# Editing a minibinder against a Clostridium DUF2508 family protein

The surface covered by the binder was a largely helical face of a DUF2508 family protein from Clostridium, where aromatic and aliphatic side chains lay among charged ones. A 92-residue minibinder rested its first helix along this face. All structures and binding effects described here came from computation rather than experiment.

Target sequence: MNKKIPGKKSSLSVEQKKLLLAIEEARHEWKQCSEYFDVVSDPKLIDYAIYKEAAAKSRYIYLLMQAKKMDIKINGYDEYLREVNSN

Starting binder: SIFAIKVERLISNIATEAMADSIFFDGKEKELEKIEKELEKLEKEAKKAKEEDDEEALEEIKKELKELAEELFDLNPGARKNFGPLLKAALN

This is the structural model for those sequences.
């Protein structure tokens, strides 16, 4: 849906853009698992919900550490996220 | 106890958001890193309180978490929207 956004001023490399997309996907998955935990009512599923959220968060943190190694700064990431989420 | 699980989880989730902010936002790295380290220490304390079933310690930990979250909000107003409903529940 973001292909309707004309005239990008991105200074991010192809590799940096791929990493930011992976980070956003991982963050979304983590938030979905977090919401699942909030609604689980069966005590036998609590451990499962904890495990699911921990796994999703671990992947998100791993990707964040990769972004730290690439020294990606807010102007690039924030602008990219705004374009991805805006209509 | 479910209370202990929820407190530990909330600390970890807020620490993760603070880490993301410290990686991407310029100009506040040292202050955010300090908050990250304090949250990490608080997470270890919450694990110990959970193992000992020490609800009194967990309540104190929740109070400290509220103070750290407010400090984080003051440094980076964008962090407020990253904490969402989970933080509202913990702060109230």

Each variant was compared with the parent sequence, the best design up to that point. Edits always refer to the binder.

## N82→S

N82, in the binder's fourth helix, grazed target R27 and K31. Predicted binding by the N82→S variant resembled that of the parent sequence, and the edit was set aside. Serine still brushed R27, suggesting that little depended on the asparagine.

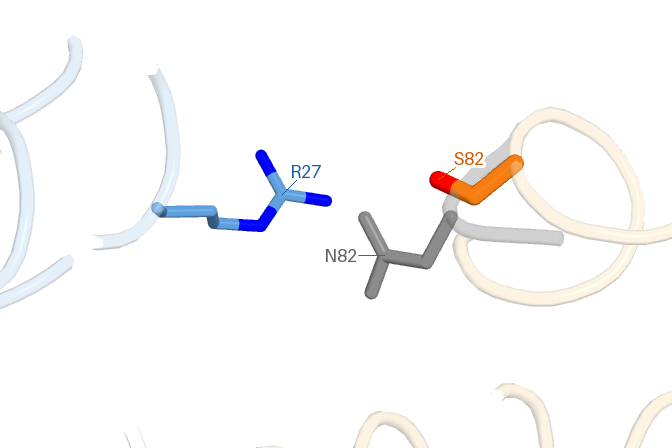
N82→S beside target R27, with the old side chain gray, the new one orange and target residues blue. In every panel, a dashed line is a polar contact in that particular model; the description keeps to bonds found in a majority of the models.

## A20→S

A20, in the first helix, lay against target L64. The computed consequence of A20→S was roughly preserved binding, and alanine stayed. Serine kept the L64 contact and hydrogen-bonded to target Y60, so a small polar group appeared to fit without offering an advantage.

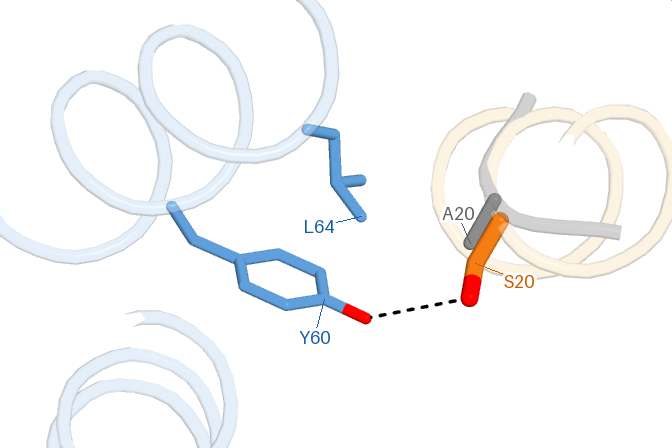
A20→S with target Y60 and L64.

## T16→W

T16, midway along the first helix, nestled among target W30, K57, Y60 and I61. With tryptophan there, the design was predicted to be a far looser binder than the parent sequence. No reliable bound arrangement emerged, probably because the indole was too large for so enclosed a site.

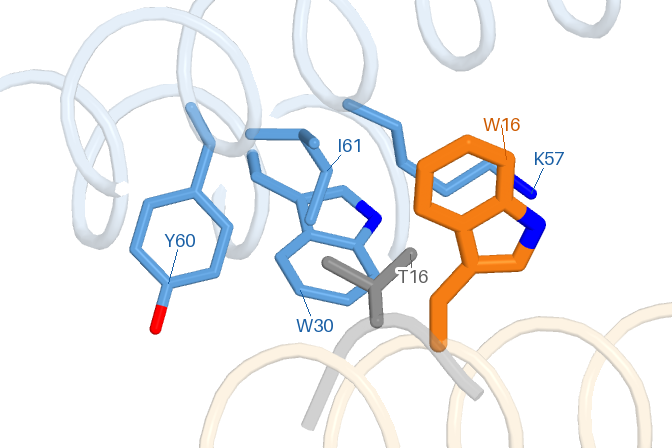
T16→W among target W30, K57, Y60 and I61.

## T16→I + M19→I + A20→I

Beyond T16 and its pocket, binder M19 touched target I61 and M65, and A20 touched L64. Adding these isoleucines was expected to make binding much weaker. I16 and I20 kept their predecessors' partners, but I19 lost I61. Binder N13 also lost its hydrogen bond to target E53, and E17 its contacts with W30 and K31. The branched side chains may have seated the helix poorly, though their effects could not be separated.

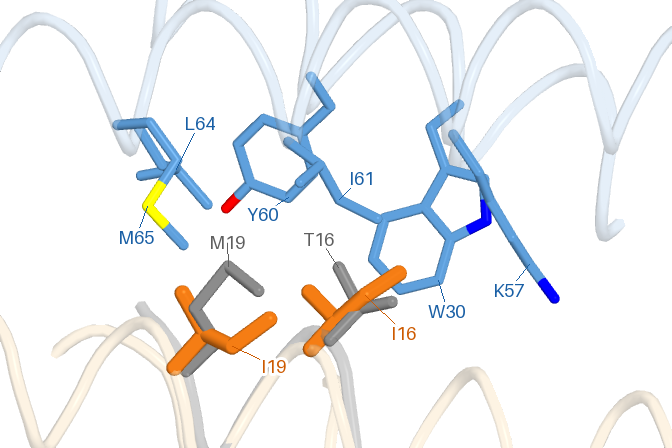
T16→I and M19→I with target W30, K57, Y60, I61, L64 and M65.

## R9→Y + I23→F + F25→Y

Binder R9 formed salt bridges with target D38 and E53, hydrogen-bonded to S34 and lay against F37. I23 met target L64, A67 and K68, while loop residue F25 grazed I74. The predicted outcome for engagement of the target was a large loss. Y9 kept the S34 bonds but could not form salt bridges, F23 exchanged A67 for M65, and Y25 reached G76. The binder shifted, and its N13 lost hydrogen bonds to E53 and K57. Removing a positive charge beside acidic residues was a plausible, unisolated cause.

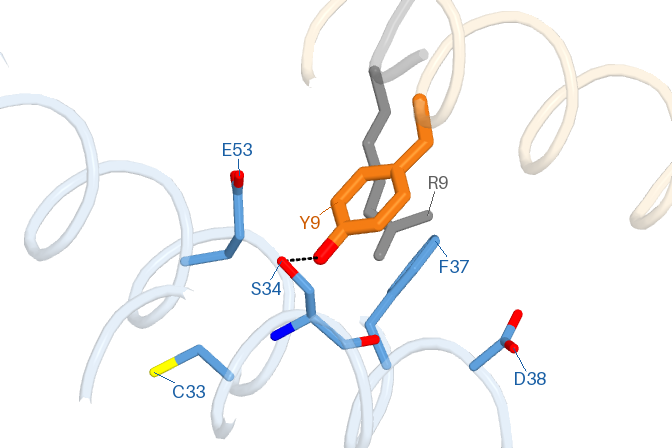
R9→Y with target S34, F37, D38 and E53.

## M19→F + E36→G + L86→M

Binder M19 rested on target I61 and M65, E36 in the second helix had no lasting partner, and L86 in the fourth grazed S34. This variant's predicted engagement intensified, and it became the parent sequence. F19 covered target L64 and M65, G36 made no steady contact, and M86 brushed D38. Binder N13 gained a hydrogen bond to W30, while E17 lost its salt bridge to K31. An aromatic ring may have suited the nonpolar patch, but the gain belonged to the edits together.

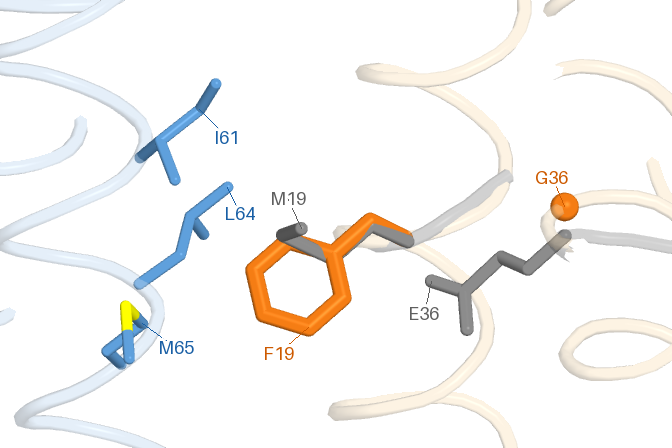
M19→F and E36→G, with target I61, L64 and M65.

## E8→A

E8, in the first helix, had no steady contact with the target. Predicted binding by the E8→A variant trailed far behind that of the parent sequence. Alanine made no contact either, yet the binder moved and its N13 lost the bond to target W30. Direct contacts did not explain so large an effect.

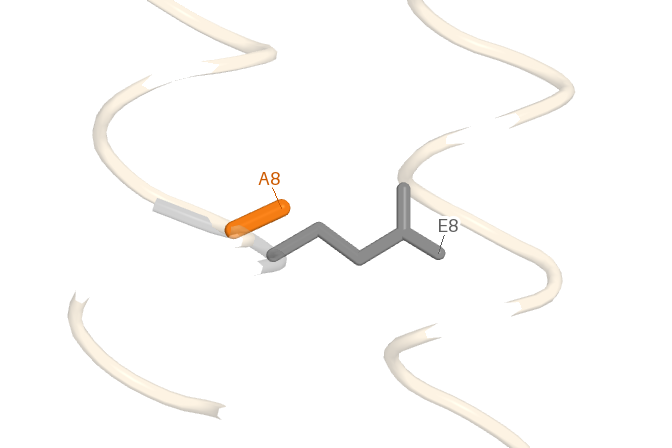
E8→A, with no target residue near enough to be drawn.

## F25→W + G78→S

In this parent sequence, neither F25 nor the fourth helix's G78 consistently touched the target. The modelled consequence of the edits was weakened binding. Neither replacement found a partner, and although binder E17 gained a salt bridge to target R27, the contacts left the decline unexplained.

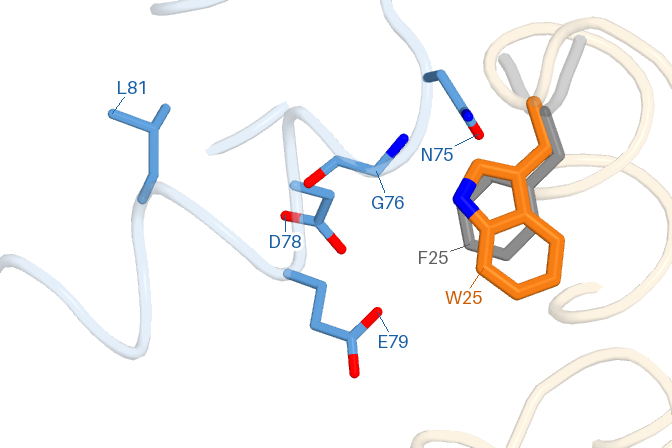
F25→W near target N75, G76, D78, E79 and L81.

## A20→L + F24→L

Binder A20 touched target L64, and F24, ending the first helix, lay among target L20, L64, A67 and Y77. The resulting design was computed to be a much looser binder than the parent sequence. The leucine at 20 met Y60 and L64, while that at 24 kept target L20 but otherwise turned toward I72, I74 and Y80. Farther away, binder R9 lost its salt bridge to D38, and N13 its bond to K57. Crowding at 20 or loss of the ring at 24 could have disturbed the helix.

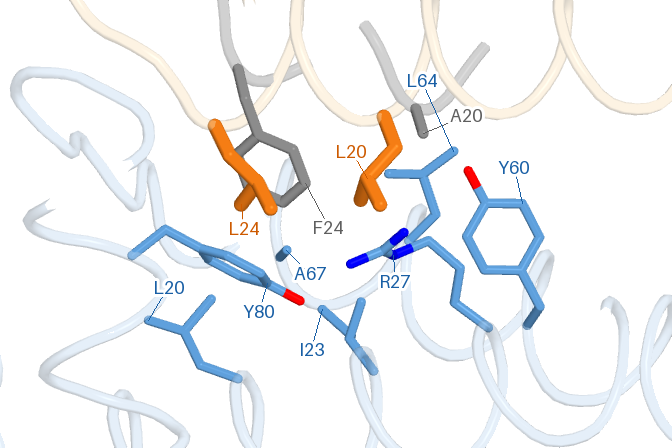
A20→L and F24→L with target L20, Y60, L64, A67 and Y80.

## E29→Y

E29, in the binder's second helix, formed a salt bridge with target K73. Introducing tyrosine was expected to make binding far weaker. Y29 found no stable partner, which suggested that the charge pair had helped secure this edge of the interface.

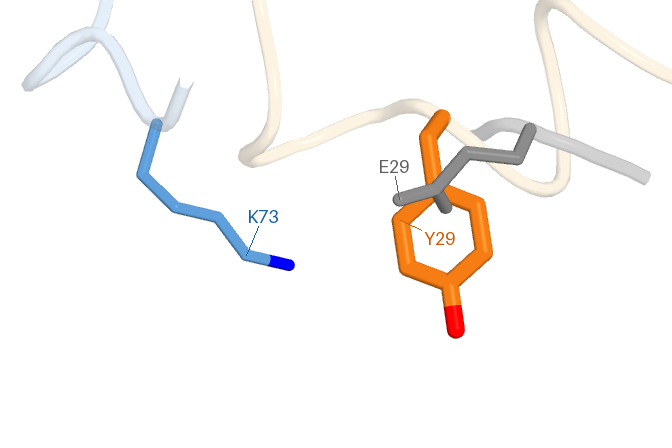
E29→Y near target K73.

## K6→L

K6, early in the first helix, leaned on target F37. The predicted outcome of K6→L for engagement was essentially no change, and lysine was retained. Leucine made the same contact, consistent with F37 needing only a hydrocarbon surface, which either side chain could supply.

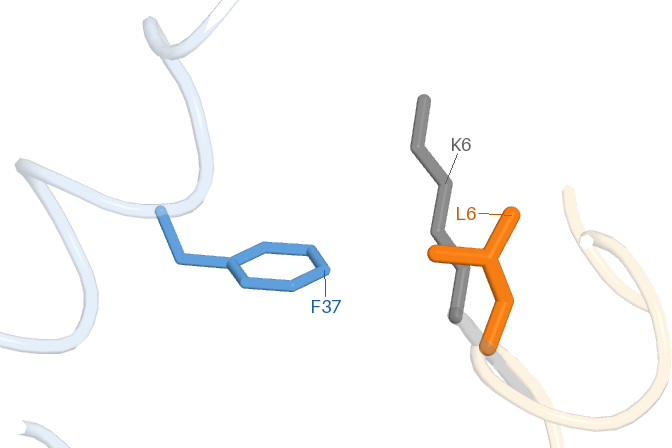
K6→L against target F37.

## A20→I

The small A20 of the binder still sat against target L64. With isoleucine as the only edit, predicted engagement faded sharply, and no dependable bound structure was found. Together with the tolerated serine and the poor leucine-containing variant, this suggested that there was room for only a small side chain.

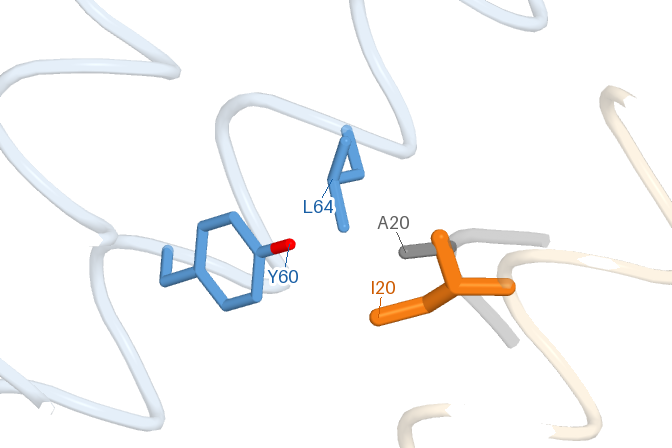
A20→I with target Y60 and L64.

## I5→Q + A79→L + K81→Y

Binder I5 lightly touched target F37 and I50, whereas A79 and K81, in the fourth helix, had no steady partners. Computed binding by this variant trailed that of the parent sequence. Q5 only grazed I50, the other replacements made no lasting contact, and binder N13 lost its bond to W30. A polar amide may have suited the nonpolar patch less well, but the contacts did not settle the cause.

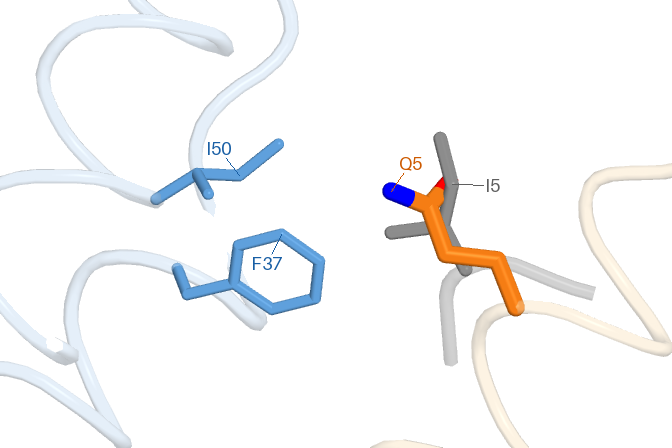
I5→Q with target F37 and I50.

## E17→V

E17, in the first helix, now only skimmed target W30 and K31. The predicted consequence of E17→V was strengthened binding, and this variant became the parent sequence. Valine itself barely reached W30, but its neighbors resettled. Binder R9 gained a hydrogen bond to target S34, D21 gained one to Y77, and A20 moved from L64 to Y60, although N13 lost its bond to W30. Removing a poorly paired charge may have let the helix sit more favorably.

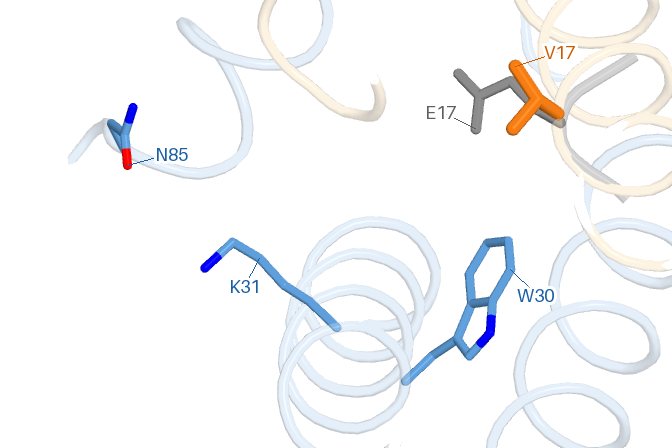
E17→V with target W30, K31 and N85.

## F19→P + F25→I

Binder F19 now covered target I61, L64 and M65, and F25 rested on G76. The edited design was predicted to bind far more loosely than the parent sequence. Neither new residue held a contact, the binder shifted, and its S12 and T16 lost their respective links to target K57 and W30. Proline, lacking a backbone amide hydrogen, probably distorted the helix, though F25→I may have contributed.

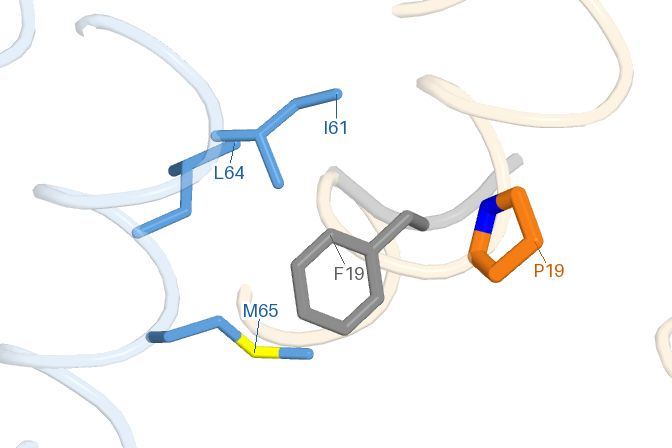
F19→P with target I61, L64 and M65.

## N13→L + I23→W

Binder N13 lay against target W30 and hydrogen-bonded to E53 and K57, while I23 touched K68. Adding these edits was expected to make binding weaker. L13 kept W30 but could make neither hydrogen bond. W23 spread across target L20, L64, A67, K68 and I72, while binder F24 lost its hold on target L20 and I23. The broader packing may have come at a neighbor's expense, or failed to repay the lost polar bonds.

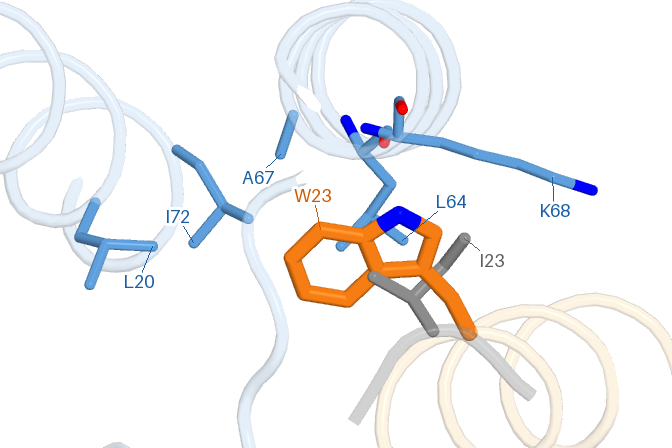
I23→W with target L20, L64, A67, K68 and I72.

## I5→V + F19→Y

Binder I5 rested on target I50, and F19 on I61, L64 and M65. The computed outcome for engagement was an improvement, and both edits entered the parent sequence. V5 and Y19 kept the same partners, and no new hydrogen bond appeared. A subtly better fit was possible, but the contacts neither explained the gain nor assigned it to one edit.

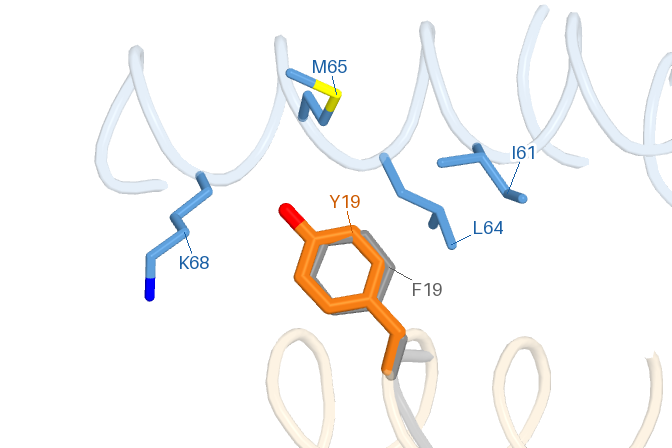
F19→Y with target I61, L64, M65 and K68.

## K6→L + A79→H

Binder K6 leaned on target F37, and A79 now touched Y77. This variant's predicted engagement faded. Both replacements kept those partners, but binder D21 lost its hydrogen bond to Y77, and F24 lost its backbone bond to G76 and its contact with Y80. Because K6→L had been neutral in an earlier parent sequence, crowding by histidine was the likelier cause.

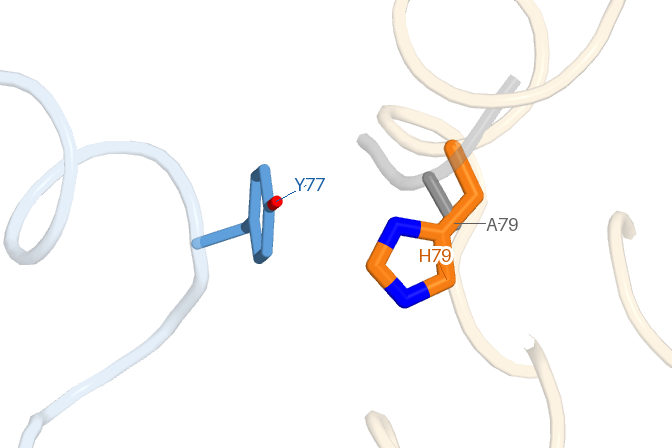
A79→H against target Y77.

## What the target asked of a binder

The best design carried I5→V + E17→V + M19→Y + E36→G + L86→M. Its predicted binding far surpassed that of the starting design, and its interface was modelled with confidence.

Final binder: SIFAVKVERLISNIATVAYADSIFFDGKEKELEKIGKELEKLEKEAKKAKEEDDEEALEEIKKELKELAEELFDLNPGARKNFGPMLKAALN

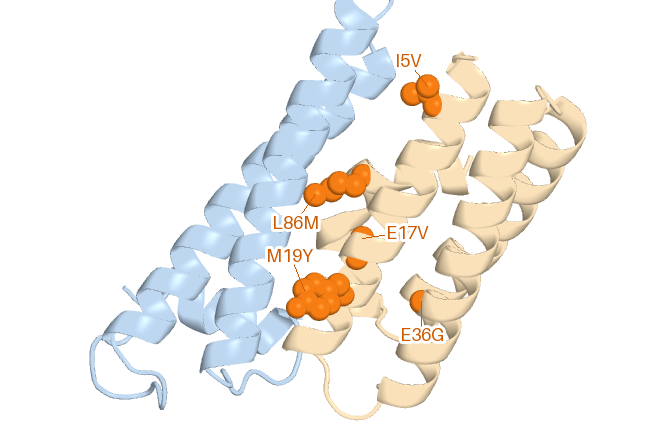
The whole final complex, with the target pale blue, the binder pale orange and side chains differing from the start as orange spheres.

The predictions favored a first helix with a polar center. Binder R9 paired with target D38 and E53, while S12 and N13 hydrogen-bonded to K57, and N13 also to E53. Nonpolar groups at binder positions 2, 5 and 6 covered target I46, I50 and F37. Compact residues suited positions 16 and 20, and valine outperformed glutamate at 17.

Aromatic rings were favored at binder position 19, over target I61, L64 and M65, and at 24, among L64, I74, Y77 and Y80. Binder D21 bonded to Y77, and the fourth helix added F83 and M86 around target W30.

The predictions argued against bulk at binder positions 16 and 20, alanine at 8, and tyrosine in place of the acidic E29. Less directly, since these came with other edits, they discouraged proline at 19, histidine at 79, and giving up the charge at 9 or the hydrogen bonds at 13.